Scientist: How does an antibody grip a surface that mixes exposed strand backbone and greasy side chains with scattered hydroxyls and charges? That is the problem on this DUF5776 domain-containing protein from Priestia.

The target is: MGTVKVLVDDLLYYNKKDWNAKVGKAKKDNVLTVVSKIKVKSAYIYELISGMYITAATKFLKFTSK

The starting Fv, numbered sequentially along each chain, is: VH: QVQLVQSGAEVKKPGASVKVSCKASGYTSTEQLIHWVRQAPGQRLEWMGWIIVQIGVPRYSQKFQDRVTITRDTSTTTAYMELSSLRSEDTAVYYCALYQESETRGFTSIWGQGTMVTVSS VL: DIVMTQSPDSLAVSLGERATINCKSSQSLYRSSYSKNFLAWYQQKPGQPPNLLIYWASNRASGVPDRFSGSGSGTDFTLTISSLQAEDVAVYYCHQFYGGTSTFGGGTKVEIK

Folding the sequences together gives this model.
């Protein structure tokens, strides 16, 4: 699907499709590989190649398609 | 290019623990996974778990989740795998492997040299 | 966990002939959103770590000779060595990395007949 560059100092990682399942943080300028975009309730999330999840909100990320 | 150097061979008794290190020449800002894979003599490759280098979050295979701990230290660019409650069937070569995808080289898989762990009474 | 089944367990092939190795997964490794099968092939020679041959089911890794090719999609995958060379004597593993975990097939030992 593509990559995202983190635009904020601490981007939350989740190990489930649930905002309460925070497991860590990525740093600004980290580049993460996105394998899918999933709708959860009223929001979109990205699934990473690592099997983790992050927000798809564009104010936190710059997406580049492959 | 990234290189992985593992700690030296270990001989352990049943019931002990072992901690194998995997020093990378450096980490990048791009997401990298360090996998741990073992191979008993003459046997198949067996995946134990991985860690996301950038955030320090591991995942484990169901078989090993009760006995394995995978960590990393960003200041030394070193990942660690600790296996507890050792038994004779844990005798194997233990590998670390770095997986990443890049625009210029595609998907890459870089392996350490392996660490022999022998468990004997 | 996704089960990976390789066949055959061993294979003897004459120099210059075709070797074919099959791998079957217990569930699909294809992600339509990424347009990739999350499957790789590795070669391992005695006393050495595994070496990546094929990623995304069909992409040849850098430096891998073009006699190696990968094919298949979903649950059924094939590694083909079109003209076996002496240096190709090794054990070959398929490897899935779908969904944040990983599993290896049981391996296929390739020998010269």
């Amino acid at each position: 699907m593509g990559t995202v560059k983190v635009l904020v100092d601490d981007l939350l990682y989740y190990n489930k499709k649930d905002w309460n399942a925070k497991v860590g943080k990525a740093k600004k300028d980290n580049v993460l590989t996105v394998v899918s975009k999933i709708k959860v309730k009223s929001a979109y999330i990205y699934e990473l190649i690592s099997g983790m999840y992050i927000t798809a909100a564009t104010k936190f990320l710059k997406f580049t398609s492959k | 290019q990234v290189q992985l150097v593992q700690s030296g061979a270990e001989v352990k008794k049943p019931g002990a623990s072992v901690k194998v290190s995997c020093k990378a020449s450096g980490y990048t800002s791009t997401e990298q996974l360090i996998h741990w894979v073992r191979q008993a003599p003459g046997q198949r490759l067996e995946w134990m778990g991985w860690i996301i280098v950038q955030i320090g979050v591991p995942r484990y295979s169901q078989k090993f989740q009760d006995r394995v701990t995978i960590t990393r230290d960003t200041s030394t660019t070193t990942a660690y795998m600790e296996l507890s409650s050792l038994r004779s069937e844990d005798t194997a070569v233990y590998y670390c492997a770095l997986y990443q995808e890049s625009e210029t080289r595609g998907f890459t898989s870089i392996w350490g040299q392996g660490t022999m762990v022998t468990v004997s009474s | 966990d996704i089960v990976m089944t390789q066949s055959p367990d061993s294979l003897a092939v004459s120099l210059g002939e075709r070797a074919t190795i099959n791998c079957k997964s217990s569930q699909s490794l294809y992600r339509s959103s990424y347009s990739k099968n999350f499957l790789a092939w590795y070669q391992q020679k005695p006393g050495q770590p595994p070496n990546l041959l094929i990623y995304w089911a069909s992409n040849r890794a850098s430096g891998v000779p073009d006699r190696f090719s990968g094919s298949g999609s979903g649950t059924d995958f094939t590694l083909t060595i079109s003209s076996l060379q002496a240096e190709d004597v090794a054990v070959y593993y398929c490897h899935q990395f779908y969904g944040g975990t990983s599993t290896f097939g049981g391996g296929t030992k390739v020998e010269i007949k």

Colleague: Every structure and binding outcome here comes from computer prediction rather than measurement. Initially, VH lies across target Tyr13, Val31, Ser50 and Met52, while VL gathers around target Val35.

Scientist: What does VL p.Tyr34Asn do? That CDR-L1 tyrosine covers target Met1, Thr33, Val34 and Val35.

Colleague: It is predicted to diminish binding, and no reliable pose emerges. A small polar amide probably covers this largely nonpolar patch poorly.

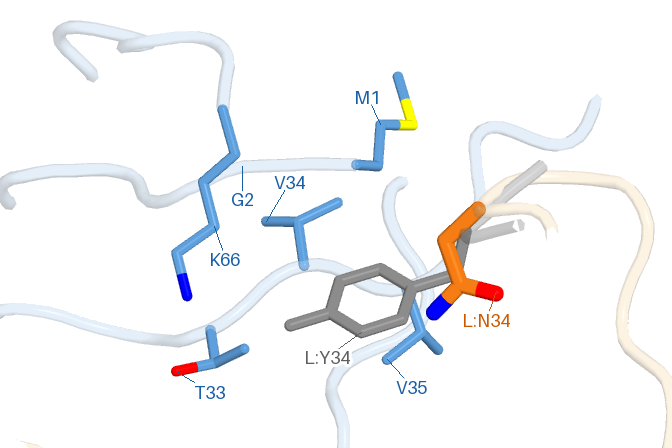
VL p.Tyr34Asn near target Met1, Thr33 and Val35, with the old side chain gray, the new one orange and target residues blue. Throughout, dashed lines are the polar contacts of just the one model drawn; the description keeps to bonds found in a majority of the models.

Scientist: What about VH p.Thr30His with VL p.Arg31Lys, p.Tyr34Met and p.Gly99Ser? Besides the tyrosine's contacts, VL Arg31 meets target Val35 and pairs with Glu47. VH Thr30 grazes target Val31, and VL Gly99 grazes Gly51.

Colleague: A predicted gain makes this the working design. His30 rests against target Val31, Lys31 keeps the arginine's contacts, Met34 touches Val35, and Ser99 brushes Glu47, Ser50 and Gly51. Better packing by histidine may help, but no single mutation can take the credit.

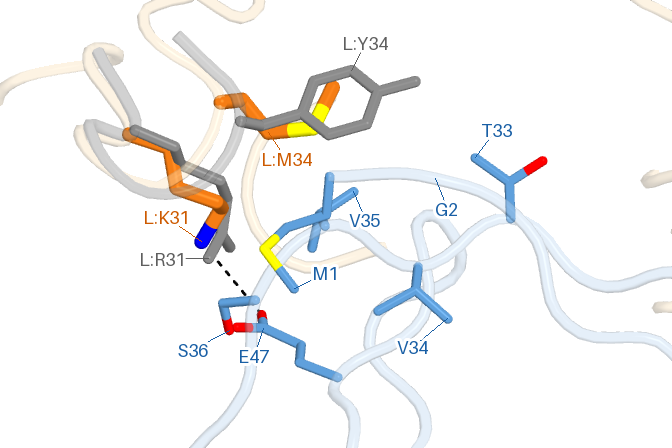
VL p.Tyr34Met and p.Arg31Lys near target Met1, Val35 and Glu47.

Scientist: Consider VH p.Glu31Trp. This CDR-H1 glutamate hydrogen-bonds to target Tyr13 and Ser50, leans on Leu32, and pairs backbone to backbone with Val31.

Colleague: The predicted loss is large, with no dependable pose. A bulky indole probably cannot fit where a slender polar chain does.

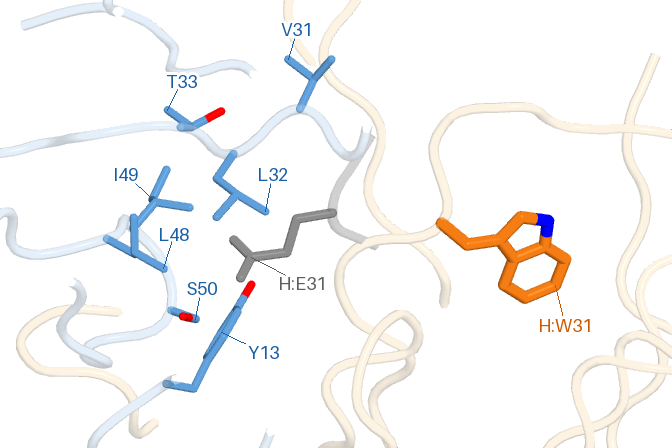
VH p.Glu31Trp among target Tyr13, Leu32 and Ser50.

Scientist: And VH p.Glu31Asp, at that same spot, with p.Ile55Tyr? Ile55 in CDR-H2 contacts target Tyr13, Lys25 and Ala26.

Colleague: The predicted effect is strongly negative, and the placement is uncertain. Aspartate keeps the charge but may lack the reach, or tyrosine may crowd its neighbors.

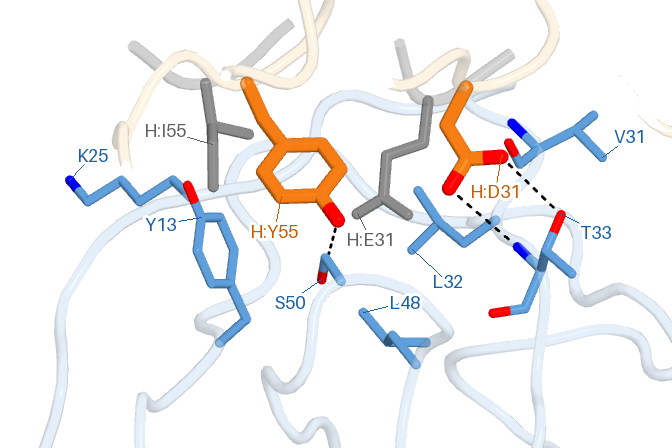
VH p.Glu31Asp and p.Ile55Tyr near target Tyr13, Lys25 and Ser50.

Scientist: How do VH p.Ser29Leu and p.Phe107Ser fare? Ser29 bonds backbone to backbone with target Val31, while Phe107 in CDR-H3 has no lasting contact.

Colleague: Predicted binding is essentially unchanged, so neither is kept. Leu29 retains the bond, which likely depends little on the side chain, and Ser107 stays off the target.

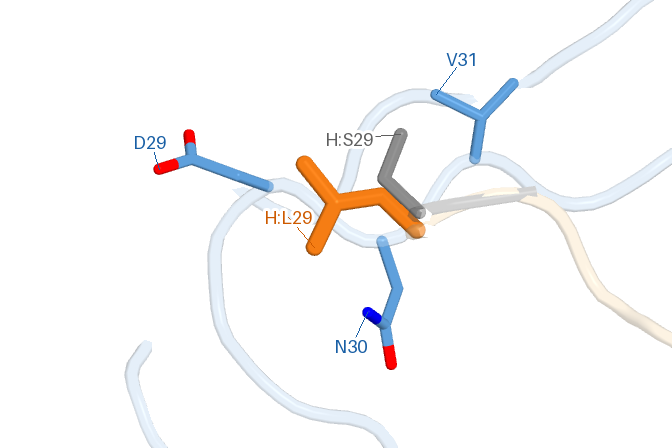
VH p.Ser29Leu beside target Asp29, Asn30 and Val31.

Scientist: Take VL p.Lys31Asn with p.Ser33Ile. Lys31 meets target Val35 and Glu47, while Ser33 hydrogen-bonds to the Val35 backbone and touches Ser36.

Colleague: The pair is predicted to diminish binding. Asn31 only skims target Val35 and forms no salt bridge. Ile33 keeps Ser36 but loses the hydrogen bond. The missing charge, the missing hydroxyl or both could be responsible.

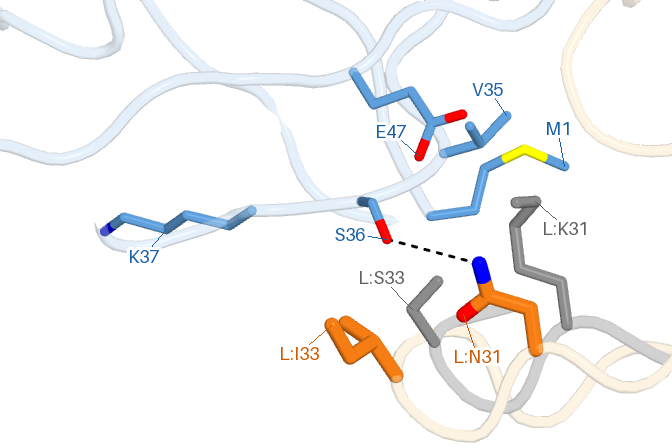
VL p.Ser33Ile and p.Lys31Asn near target Val35, Ser36 and Glu47.

Scientist: Suppose we combine VH p.His30Ile, p.Glu31Tyr and p.Ile52Tyr with VL p.Met34Tyr. VH His30 and Glu31 line the target's Val31 strand, Ile52 contacts Tyr13, Ser50 and Met52, and VL Met34 touches Val35.

Colleague: That brings a large predicted loss and no trustworthy pose. A ring at VH 31 is suspect, given the tryptophan result, though the other mutations may contribute.

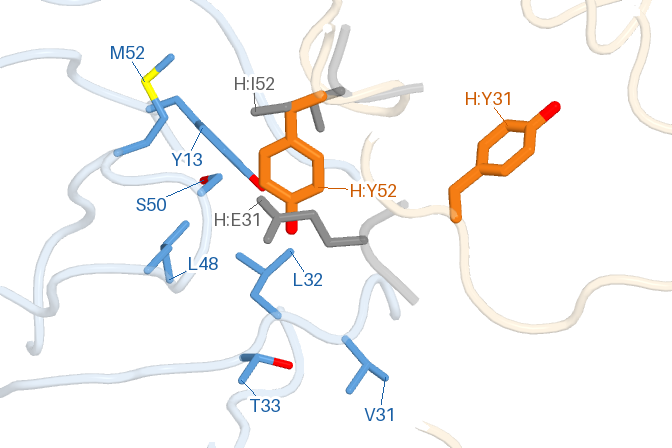
VH p.Glu31Tyr and p.Ile52Tyr near target Tyr13, Ser50 and Met52.

Scientist: What about VH p.Phe107Gly with p.Thr108Leu? Neither original residue makes sustained contact with the target.

Colleague: They are predicted to boost binding, and both join the working design. Neither new residue engages the target, but VH Tyr99 now lies against target Ile49, and VH Glu31 and Arg59 bond to the backbones of Thr33 and Ser50, respectively. CDR-H3 may settle differently, though direct contacts don't explain the gain.

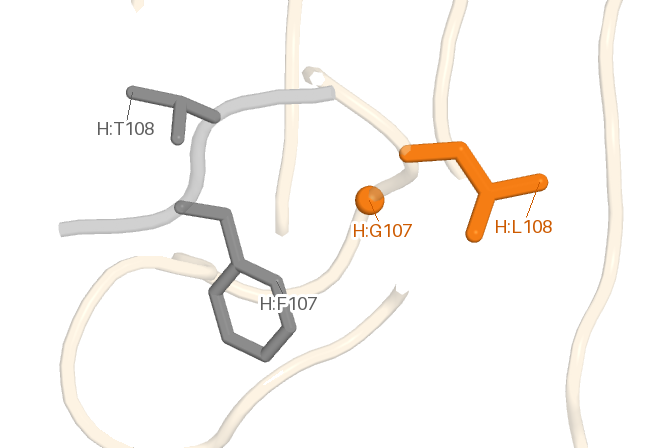
VH p.Phe107Gly and p.Thr108Leu, with no target residue close enough to draw.

Scientist: Now take VH p.Glu31Ile and p.Ile55Leu with VL p.Met34Glu and p.Gly100Glu. VH Glu31 engages target Tyr13 and Val31 through Thr33, and Ile55 meets Tyr13 and Lys25. VL Met34 covers target Met1 and Val35, while Gly100 skims Ile49 through Gly51.

Colleague: The predicted effect is sharply negative, leaving no credible pose. Isoleucine at VH 31 cannot form side-chain hydrogen bonds, and glutamate at VL 34 puts charge against a greasy patch. Either is plausible, but neither is isolated.

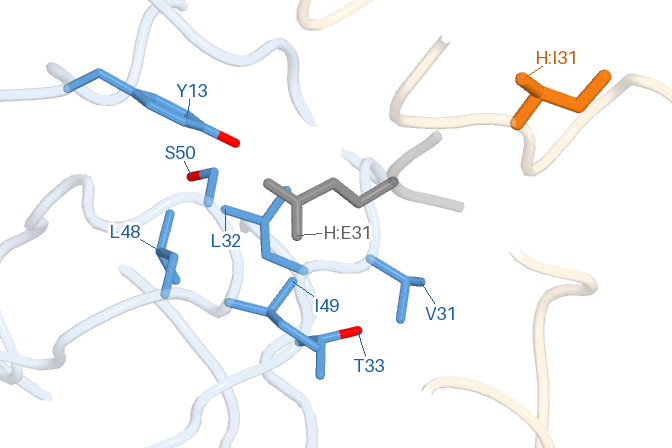
VH p.Glu31Ile among target Tyr13, Leu32 and Thr33.

Scientist: And VH p.Glu101Val alone? This CDR-H3 glutamate contacts target Thr3 and Thr33 and forms a salt bridge with Lys66.

Colleague: It gives a predicted loss. Val101 touches target Thr33 and Ile49, but the salt bridge goes, as do the contacts of VH Leu33 and Trp50 with target Ser50. A short, branched side chain seems a poor substitute for a long polar one here.

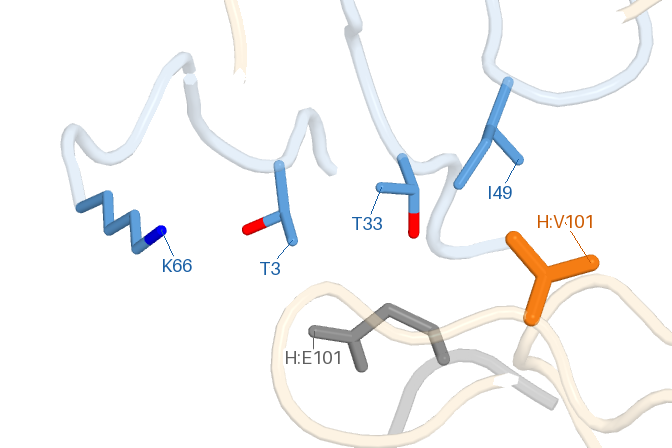
VH p.Glu101Val near target Thr3, Thr33, Ile49 and Lys66.

Scientist: What happens with VH p.Trp50Phe? The tryptophan sits against target Ser50.

Colleague: The predicted effect is positive, so the working design takes it. Phe50 keeps that contact, and VH Tyr99 gains a hydrogen bond to target Thr33. The smaller ring may let the surfaces seat better.

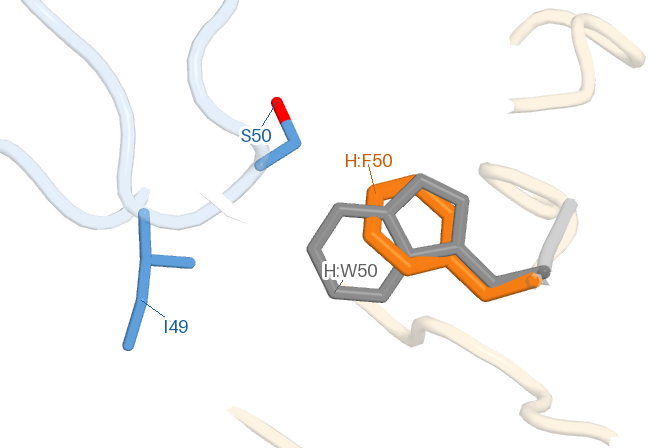
VH p.Trp50Phe beside target Ile49 and Ser50.

Scientist: How about VH p.Glu31Gln? Glu31 currently bonds to the backbones of target Val31 and Thr33 and touches Leu32.

Colleague: The predicted effect is neutral, and glutamate stays. Gln31 keeps the Val31 bond and nestles against target Leu32, Thr33 and Ile49. Length and polar shape therefore appear to matter more than charge.

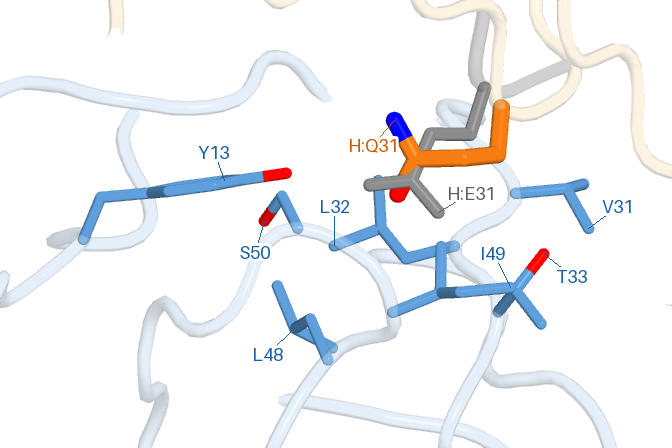
VH p.Glu31Gln among target Val31, Leu32, Thr33 and Ile49.

Scientist: Consider VL p.Lys31Thr, p.Ser33Pro, p.Phe38His and p.Gly100Arg. Lys31, Ser33 and Phe38 converge on target Val35, with Lys31 also pairing with Glu47. Gly100 lightly touches target Ile49 through Gly51.

Colleague: Together they are predicted to diminish binding greatly. His38 keeps target Val35 and Arg100 meets Gly51, but Thr31 and Pro33 make only glancing contact. Losing the salt bridge and hydrogen bond again probably hurts, though the other changes may add to it.

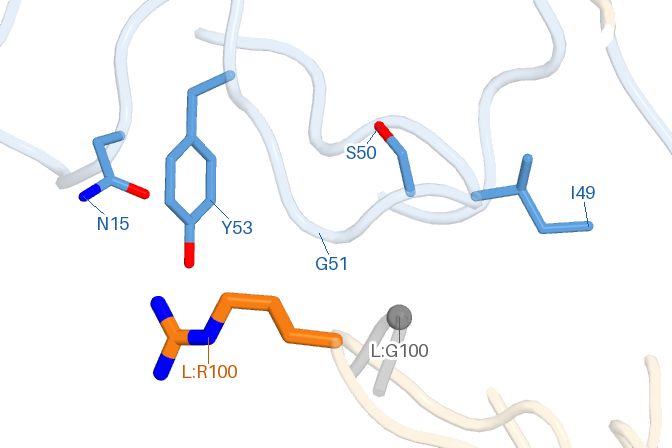
VL p.Gly100Arg near target Ile49, Ser50 and Gly51.

Scientist: And VH p.Thr104Val with VL p.Phe38Trp, p.Tyr98Ala and p.Ser99Lys? VH Thr104 grazes target Lys66. In VL, Phe38 contacts target Val35, Tyr98 has no stable contact, and Ser99 brushes Glu47, Ser50 and Gly51.

Colleague: A large predicted loss follows. Val104 reaches target Thr33 and Trp38 adds Ile49, while Ala98 and Lys99 stay clear. VH Glu31 and Tyr99 lose their bonds to target Thr33. Altered loop support might be involved, but the cause is unresolved.

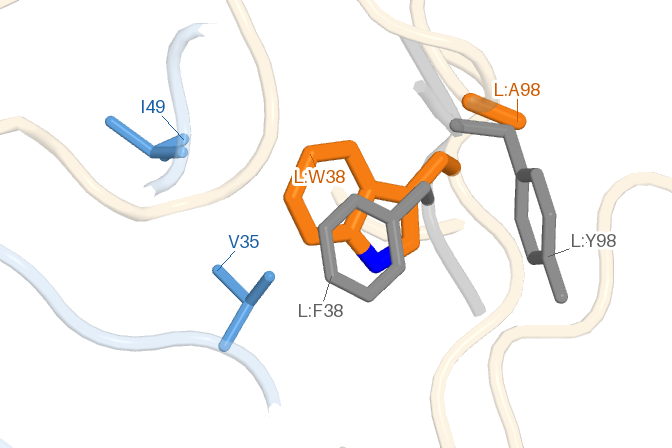
VL p.Phe38Trp and p.Tyr98Ala near target Val35 and Ile49.

Scientist: What of VH p.Tyr99Ser with VL p.Met34Asp? Tyr99 bonds to target Thr33 and covers Ile49, while Met34 touches Met1 and Val35.

Colleague: The predicted effect is negative. Ser99 no longer holds the target, and Asp34 bonds to the Met1 backbone but leaves Val35. Both shed nonpolar coverage, which likely outweighs the new bond.

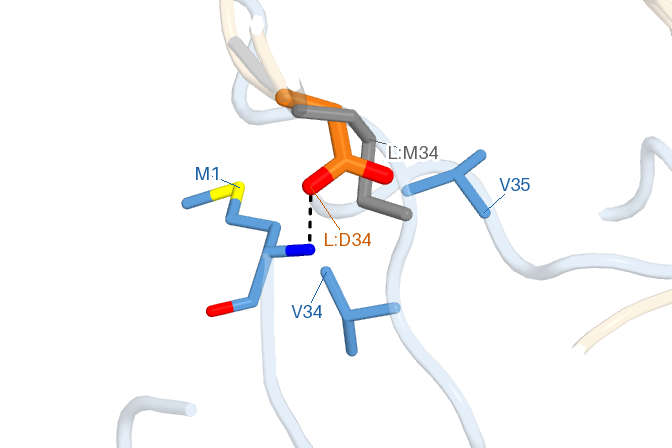
VL p.Met34Asp near target Met1, Val34 and Val35.

Scientist: Which design comes out best overall?

Colleague: The one carrying VH p.Thr30His, p.Trp50Phe, p.Phe107Gly and p.Thr108Leu with VL p.Arg31Lys, p.Tyr34Met and p.Gly99Ser. It shows a large predicted gain over the start, with a confidently modelled interface.

Its sequence is: VH: QVQLVQSGAEVKKPGASVKVSCKASGYTSHEQLIHWVRQAPGQRLEWMGFIIVQIGVPRYSQKFQDRVTITRDTSTTTAYMELSSLRSEDTAVYYCALYQESETRGGLSIWGQGTMVTVSS VL: DIVMTQSPDSLAVSLGERATINCKSSQSLYKSSMSKNFLAWYQQKPGQPPNLLIYWASNRASGVPDRFSGSGSGTDFTLTISSLQAEDVAVYYCHQFYSGTSTFGGGTKVEIK

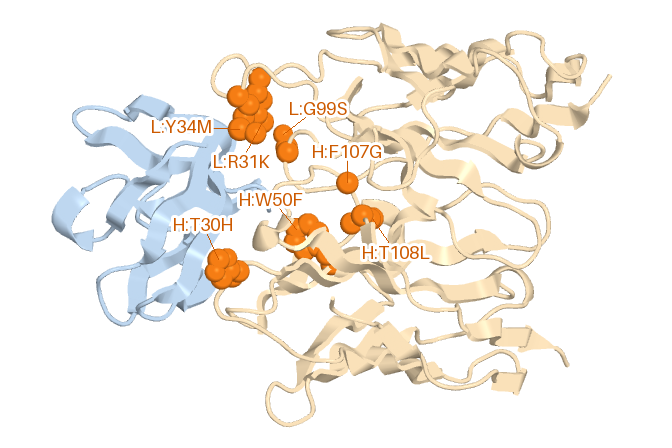
The final complex, with the target pale blue, the binder pale orange and side chains differing from the start as orange spheres.

Scientist: So what does this target want from a binder?

Colleague: The predictions favor backbone pairing with target Val31 and a slender, polar glutamate or glutamine at VH 31. They prefer phenylalanine to tryptophan at VH 50, and glutamate to valine at VH 101, although its Lys66 salt bridge is absent from the final model.

Evidence from combined mutations also supports VH Ile52 and Ile55 around target Tyr13, and VH Tyr99 against Thr33 and Ile49. In VL, it favors a long cation at 31 for target Glu47, serine at 33 for the Val35 backbone, and nonpolar cover for Val35 from positions 34 and 38. The predictions argue against bulky rings at VH 31, short polar residues at VL 34, and trading away the polar contacts of VL 31 and 33.